The target is a carrier domain-containing protein from Sphaerobacteraceae.

Target sequence: MTVDGAVKGPIREWLMANATGGRPVSDDQPLIRDGLLTSLMVVELVMFLEQQFGVVIDDMDVSEENFASIQAIAELVDRKRA

Starting nanobody binder, numbered sequentially: QVQLVETGGGLVQTGGSLRLSCKASGRTFSIEAMGWFRQAPGKERDFVAKIYFSGDFTTYADSVKGRFTISRDNASNMVYLLMNNLKPEDTAVYYCAALGLGPSENIFDSIKYYWGQGTQVTVSS

Predicted starting complex, target first:
């Protein structure tokens, strides 16, 4: 499923501001494996996603698979908006 | 282990008000968010309200916006749900939930969700 740039753009900007110090982040970059996220950052990212997209992210949504990349996070948001 | 204890439930007439309280206690010291969910008989558990401590961001289910207010005590791990203008449809068991950070080096093992045992709210017509 293709997720449009309206979802990925804000996620990318958040990661650049909070995780990479402004360095580019590709859609497929492995955020967990590459050490870009801490547990606190995941919680703050969840808050951002809820605020930005008006979704509710519950305990079952917070997983390594769903937070592995911008693509995965955007797909999670798309599922929660449906 | 964190334990959540809800208080304040009870029986109230339509149009009435209740205030629920939830205290998080235990050894975890990094509670990042708390919230309320509810489950009516024969239905799935539904989100009601959540507050994030670091961002002071609150969010509500559409069905309770304007009637319910979530708040917290900055000095403790307490959260409150003020429920005004109650309707029979609000009848449910209300569960407190908390999101905390534990000591694990594994990111997703360190993110812990905790649930209370629930408090009954019954709104009579």
């Amino acid at each position: 499923m293709t997720v449009d740039g309206a979802v990925k753009g804000p996620i990318r900007e958040w990661l650049m501001a909070n995780a990479t110090g402004g360095r580019p982040v590709s859609d497929d970059q492995p955020l967990i494996r590459d050490g870009l996220l801490t547990s606190l950052m995941v919680v703050e990212l969840v808050m951002f996603l809820e605020q930005q997209f008006g979704v509710v992210i519950d305990d079952m949504d917070v997983s390594e698979e769903n937070f592995a990349s911008i693509q995965a996070i955007a797909e999670l948001v798309d599922r929660k908006r449906a | 282990q964190v334990q959540l204890v809800e208080t304040g439930g009870g029986l109230v007439q339509t149009g009435g008000s209740l205030r629920l309280s939830c205290k998080a206690s235990g050894r975890t010291f990094s509670i990042e968010a708390m919230g309320w969910f509810r489950q009516a008989p024969g239905k799935e558990r539904d989100f009601v309200a959540k507050i994030y401590f670091s961002g002071d961001f609150t969010t509500y289910a559409d069905s309770v916006k304007g009637r319910f207010t979530i708040s917290r005590d900055n000095a403790s791990n307490m959260v409150y749900l003020l429920m005004n203008n109650l309707k029979p449809e609000d009848t449910a068991v209300y569960y407190c939930a908390a999101l905390g950070l534990g000591p694990s080096e594994n990111i997703f093992d360190s993110i812990k969700y905790y649930w209370g045992q629930g408090t009954q709210v019954t709104v009579s017509s």

All structures here are computed rather than measured, so every effect on binding is a prediction.

## Candidate 1

Binder Tyr52 in CDR2 touches target Met47 and hydrogen-bonds to Glu50, while Leu101 in CDR3 meets target Ser39 and Leu40. What does Y52T+L101F do?

Result: The modelled interaction gets much weaker. No reliable binding arrangement emerges, but threonine is probably too short to replace tyrosine's contacts.

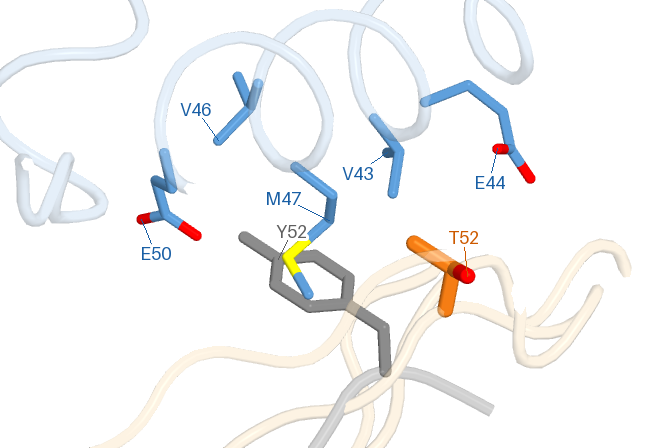
Y52T near target Met47 and Glu50, with the old side chain gray, the new one orange and target residues blue. Throughout, dashed lines are the polar contacts of just the one model drawn; the discussion ignores those that don't recur across predictions.

## Candidate 2

Binder Tyr52 contacts target Met47 and Glu50; in CDR3, Leu99 touches target Val43, and Tyr113 target Asp59 and Val62. How does Y52V+L99F+Y113R fare?

Result: It is predicted to impair binding. The binder shifts, its Phe99 reaching target Val43, Val46 and Met47 while Val52 makes little contact. Arg113 replaces binder Lys50 in a salt bridge with target Glu50, perhaps a poor trade for the original network.

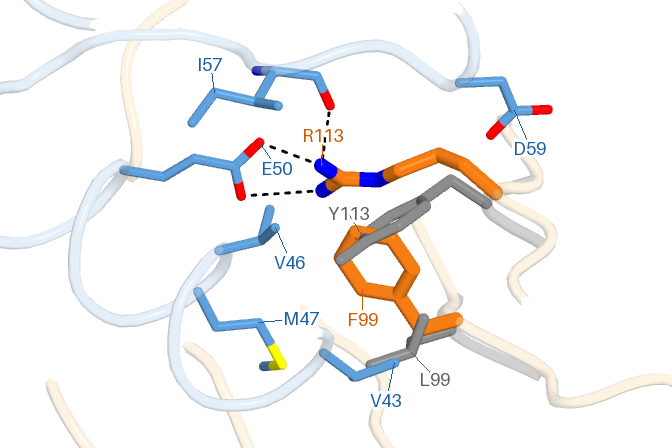
Y113R and L99F near target Val43, Glu50 and Asp59, with the old binder overlaid on the new pose.

## Candidate 3

Binder Ile107 in CDR3 rests against target Ile32, Thr38 and Ser39. What happens when Y52G+I107L+Y113K replaces it and the tyrosines facing target Glu50 and Asp59?

Result: Predicted binding is greatly impaired, with no dependable placement of the binder. Losing both aromatic rings may remove too much packing.

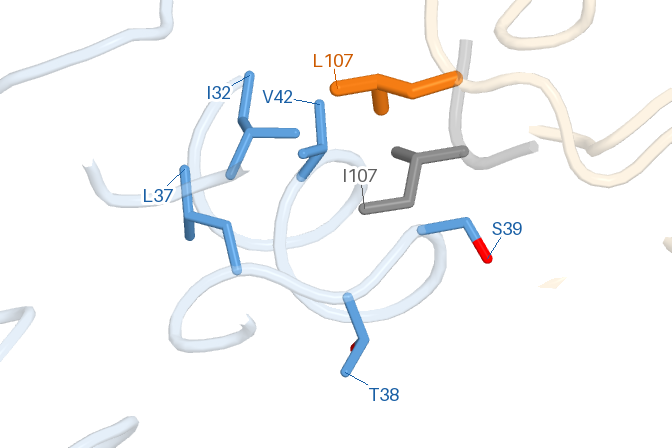
I107L beside target Ile32, Thr38 and Ser39.

## Candidate 4

Binder Phe108 in CDR3 sits among target Ile32, Val42, Val62, Ser63, Glu64 and Phe67, and binder Leu99 touches target Val43. What follows from L99S+F108W?

Result: The modelled interaction gets far weaker, and the complex is uncertain. Tryptophan may crowd the pocket, while serine offers little hydrophobic surface.

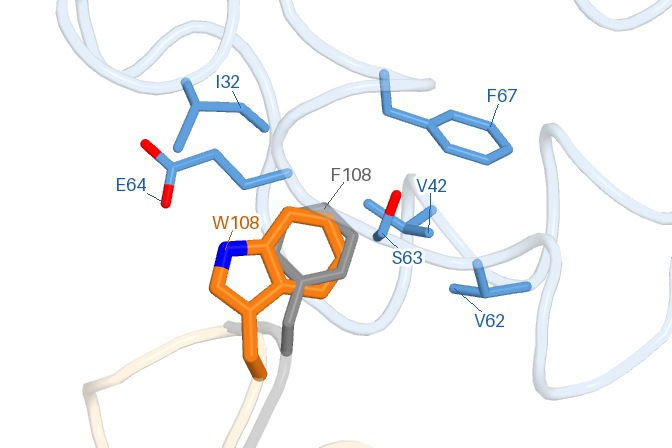
F108W among target Ile32, Val42, Val62 and Phe67.

## Candidate 5

Binder Leu101 and Ile107 both touch target Ser39, and binder Tyr113 lies against target Asp59 and Val62. How does L101R+I107L+Y113F compare with the parent sequence?

Result: It is predicted to impair binding severely. Each new side chain adds contacts, including a hydrogen bond from Arg101 to target Ser39. However, binder Ser110 loses its bond to that serine, and binder Ile111 leaves target Val43. Placing arginine's charge beside hydrophobic target Leu40 and Val43 may be costly.

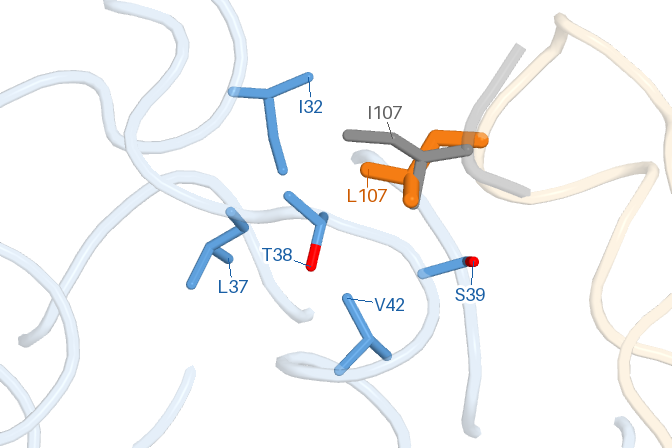
I107L near target Ile32, Ser39 and Val42.

## Candidate 6

Binder Leu101 meets target Ser39 and Leu40, and binder Tyr113 meets target Asp59 and Val62. What is the effect of L101F+Y113L?

Result: The modelled interaction becomes much weaker. Phe101 adds target Val43, but neither Leu113 nor binder Ile111 reaches target Val62, suggesting that covering this valine matters.

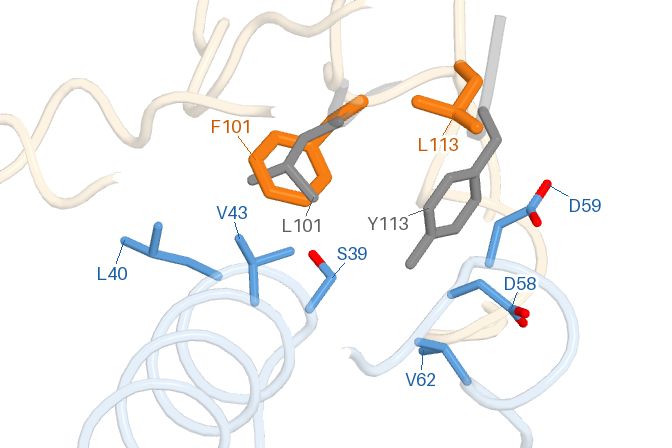
L101F and Y113L with target Leu40, Val43, Asp59 and Val62.

## Candidate 7

Gly55 in CDR2 grazes target Met47, Ser110 in CDR3 hydrogen-bonds to target Ser39, and binder Tyr113 contacts target Asp59 and Val62. What does G55N+S110A+Y113F do?

Result: The modelled interaction gets stronger, and this becomes the parent sequence. Asn55 settles against target Met47, Phe113 keeps tyrosine's contacts, and Ala110 gives up the hydrogen bond. The added packing may help, though no substitution is tested alone.

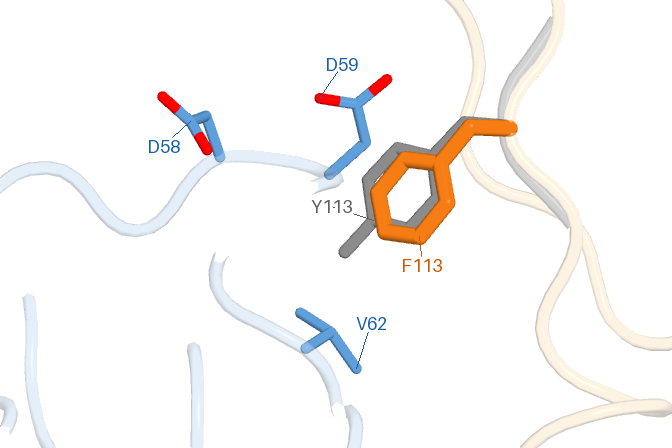
Y113F beside target Asp58, Asp59 and Val62.

## Candidate 8

Glu32 in CDR1 touches target Val43, and binder Leu101 now spans target Ser39, Leu40 and Val43. How does shortening both with E32D+L101V turn out?

Result: It is predicted to impair binding. Asp32 keeps its contact, but Val101 only skims its patch, so lost reach is a plausible cause.

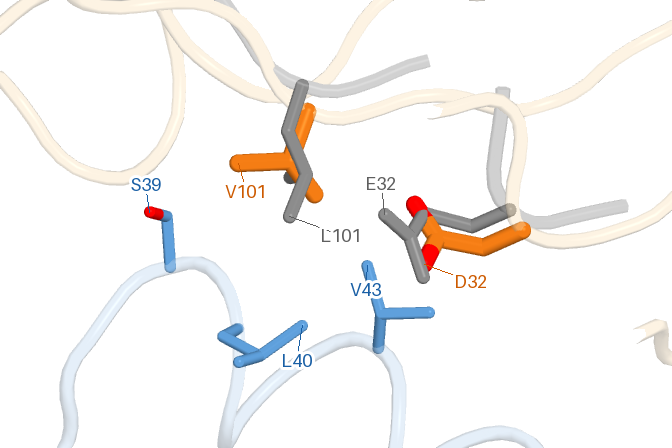
L101V and E32D near target Ser39, Leu40 and Val43.

## Candidate 9

Binder Tyr52 and Asn55 both lean on target Met47, and the tyrosine hydrogen-bonds to target Glu50. What comes of Y52W+N55G?

Result: Predicted binding is about the same, and the parent sequence stays. Trp52 keeps the hydrogen bond and adds target Val43 and Val46, while Gly55 and binder Phe57 lose target Met47. The gains and losses may cancel.

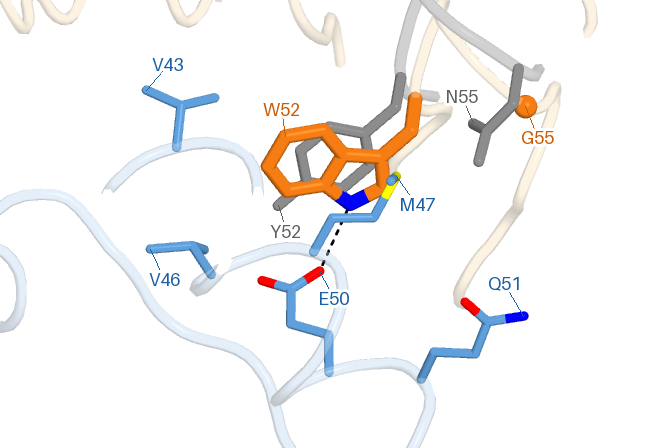
Y52W and N55G near target Val46, Met47 and Glu50.

## Candidate 10

Ile111 in CDR3 covers target Ser39, Val42, Val43 and Val62, and binder Leu101 and Ile107 border the same serine. How does L101F+I107W+I111N fare?

Result: The modelled interaction gets far weaker, with no trustworthy bound structure. Polar asparagine probably suits the valines poorly, and the larger rings may add crowding.

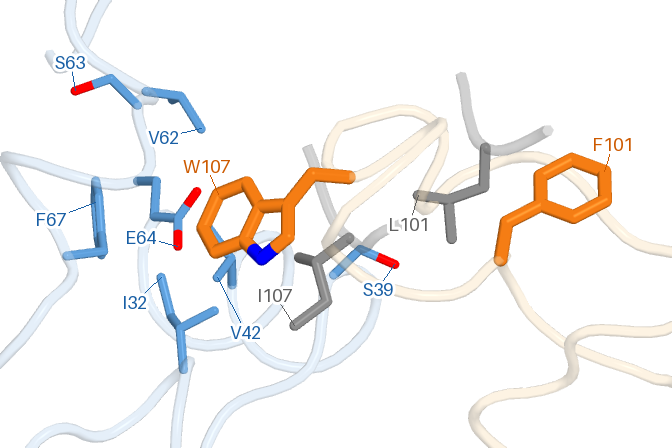
I107W and L101F with target Ile32, Ser39, Val42 and Phe67.

## Candidate 11

Binder Glu32 lies against target Val43, while Thr59 in CDR2 just brushes target Glu50. What does E32M+T59I change?

Result: The pair is predicted to improve binding and joins the parent sequence. Met32 keeps the valine contact, and Ile59 sits more fully against target Glu50. An uncharged side chain likely suits the valine better than glutamate does, although either substitution could be responsible.

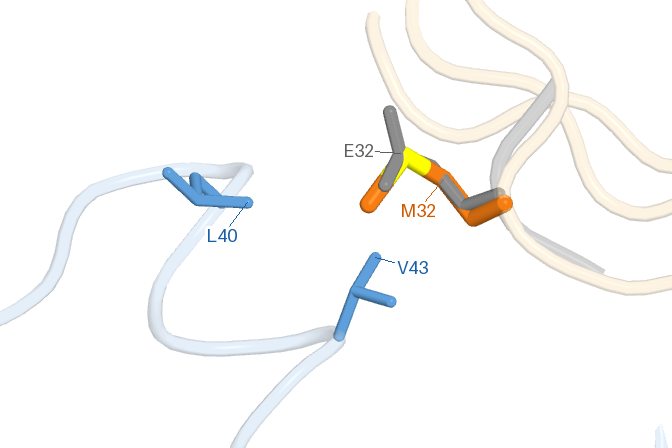
E32M beside target Leu40 and Val43.

## Candidate 12

Binder Ile59 touches target Glu50, while binder Ile111 and Phe113 share target Val62. What happens with I59L+I111W+F113Y?

Result: The modelled interaction gets weaker. Leu59 adds target Val56 and Trp111 trades target Ser39 for Val46, but Tyr113 loses target Val62 and binder Phe108 loses target Val42. The bulky tryptophan may displace its neighbours.

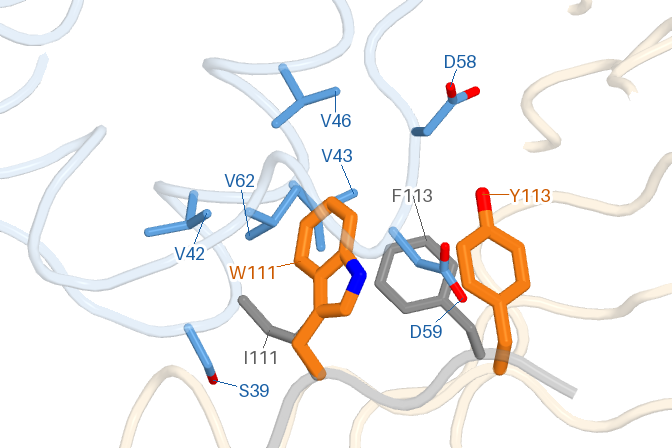
I111W and F113Y near target Val42, Val46, Asp59 and Val62.

## Candidate 13

Neither Phe29 in CDR1 nor Ser104 in CDR3 makes lasting contact with the target. What does F29S+S104E do?

Result: Predicted binding improves, and both substitutions enter the parent sequence. Neither new residue touches the target consistently. Binder Met32 gains target Leu40 and binder Phe57 loses target Met47, which does not clearly explain the gain.

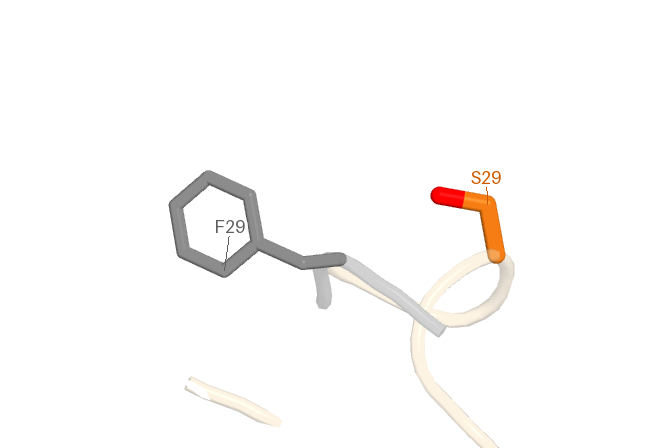
F29S, with the old binder overlaid on the new pose and no target residue near enough to draw.

## Candidate 14

Binder Tyr52 and Asn55 contact target Met47, and binder Ile107 now touches target Ile32, Thr38, Ser39 and Val42. How does Y52W+N55L+I107V compare?

Result: The modelled interaction is essentially unchanged, so the parent sequence stands. Trp52 adds target Val43 and Val46, and Leu55 retains target Met47. Val107 gives up target Ile32 and Val42, possibly offsetting the extra packing.

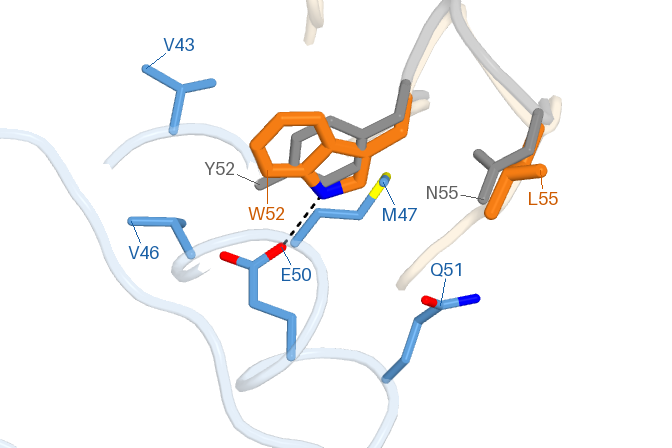
Y52W and N55L near target Val43, Met47 and Glu50.

## Candidate 15

Lys50 in CDR2 forms a salt bridge with target Glu50 and hydrogen-bonds to the backbone of target Ile57. Binder Leu101 touches target Ser39 and Leu40. What follows from K50L+L101M?

Result: It is predicted to impair binding greatly. Leu50 can make neither polar interaction, a likely cause. Met101 also loses target Leu40, and binder Tyr52 no longer packs against target Glu50.

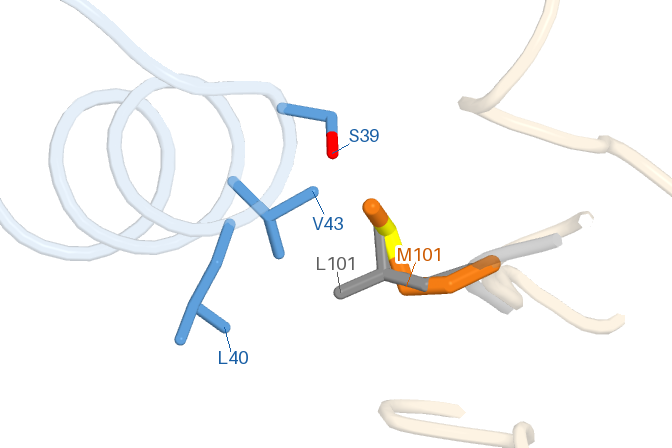
L101M beside target Ser39, Leu40 and Val43.

## Candidate 16

Binder Leu99 meets target Val43, and binder Ile107 spans target Ile32, Thr38, Ser39 and Val42. What is the effect of L99F+I107P?

Result: The modelled interaction gets much weaker. Phe99 keeps its valine contact, while Pro107 loses target Ile32 and Val42. Valine loses the same contacts in candidate 14 without an overall penalty, so proline's backbone constraint or phenylalanine's bulk may matter more.

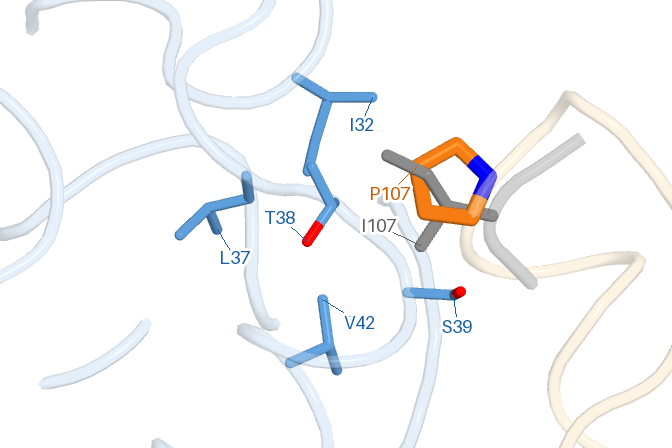
I107P near target Ile32, Thr38, Ser39 and Val42.

## Candidate 17

Binder Phe108 fills the pocket around target Ile32, Val42 and Phe67, and binder Phe113 touches target Asp59 and Val62. How does F108G+F113Y turn out?

Result: Predicted binding is sharply impaired. Gly108 hardly reaches the target, Tyr113 loses target Val62, and the binder shifts, breaking the hydrogen bond from its Lys50 to target Ile57. Emptying the pocket probably removes an anchor.

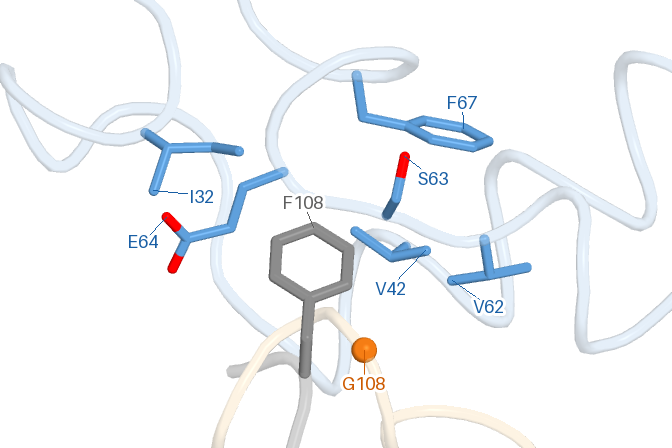
F108G among target Ile32, Val42, Val62 and Phe67.

## Candidate 18

Binder Tyr52 contacts target Met47 and Glu50, and binder Asn55 shares that methionine. What does Y52W+N55R do?

Result: The modelled interaction holds about level, and the parent sequence is kept. Trp52 again adds target Val43 and Val46, Arg55 retains target Met47, and binder Leu99 loses target Val43. Position 55 appears tolerant of varied chemistry.

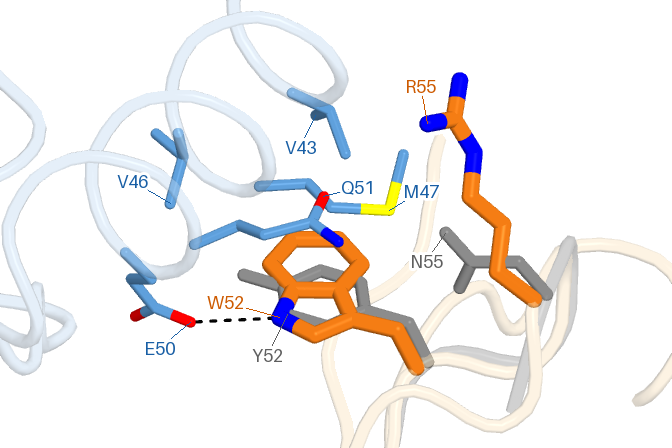
Y52W and N55R near target Val43, Met47 and Glu50.

## Candidate 19

Binder Lys50 bonds to target Glu50 and Ile57, while binder Phe108 occupies the pocket beside target Phe67. How does K50R+F108Q fare?

Result: The modelled interaction gets far weaker. Arg50 preserves both polar interactions, but Gln108 touches only target Ser63, making lost aromatic packing the likelier cause.

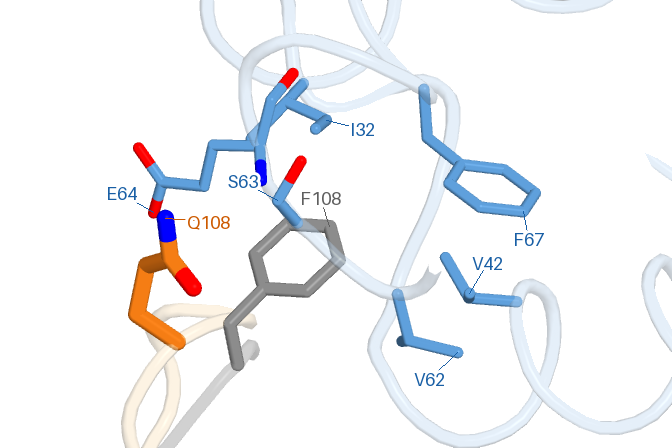
F108Q among target Ile32, Val42, Ser63 and Phe67.

## What the predictions favor

Candidate 13 is the best design, carrying F29S+E32M+G55N+T59I+S104E+S110A+Y113F. Its interface is confidently modelled, and its predicted binding is far stronger than that of the starting nanobody.

Final sequence: QVQLVETGGGLVQTGGSLRLSCKASGRTSSIMAMGWFRQAPGKERDFVAKIYFSNDFTIYADSVKGRFTISRDNASNMVYLLMNNLKPEDTAVYYCAALGLGPEENIFDAIKFYWGQGTQVTVSS

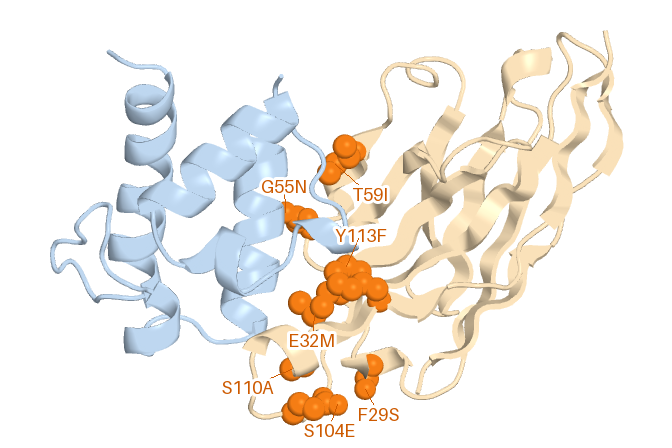
The final complex, with the target pale blue, the binder pale orange and side chains that differ from the start as orange spheres.

The predictions favor a hydrophobic CDR3 of closely matched size: Phe108 in the pocket by target Ile32 and Phe67, Ile107 beside it, and Ile111 over target Val42, Val43 and Val62. Binder Met32, Leu99 and Leu101 cover the patch at target Leu40 and Val43, while binder Phe113 meets target Asp59 and Val62.

In CDR2, they favor a positive charge at position 50 and a hydrogen-bonding aromatic, tyrosine or tryptophan, at 52, both engaging target Glu50, with binder Ile59 alongside. Binder position 55 is permissive, and the hydrogen bond from position 110 appears dispensable.

Because substitutions come in groups, these preferences are inferences. On the binder, the predictions argue against shrinking position 52, removing the charge at 50, replacing Leu99, Leu101 or Phe108, and placing proline at 107 or a polar or very bulky side chain at 111.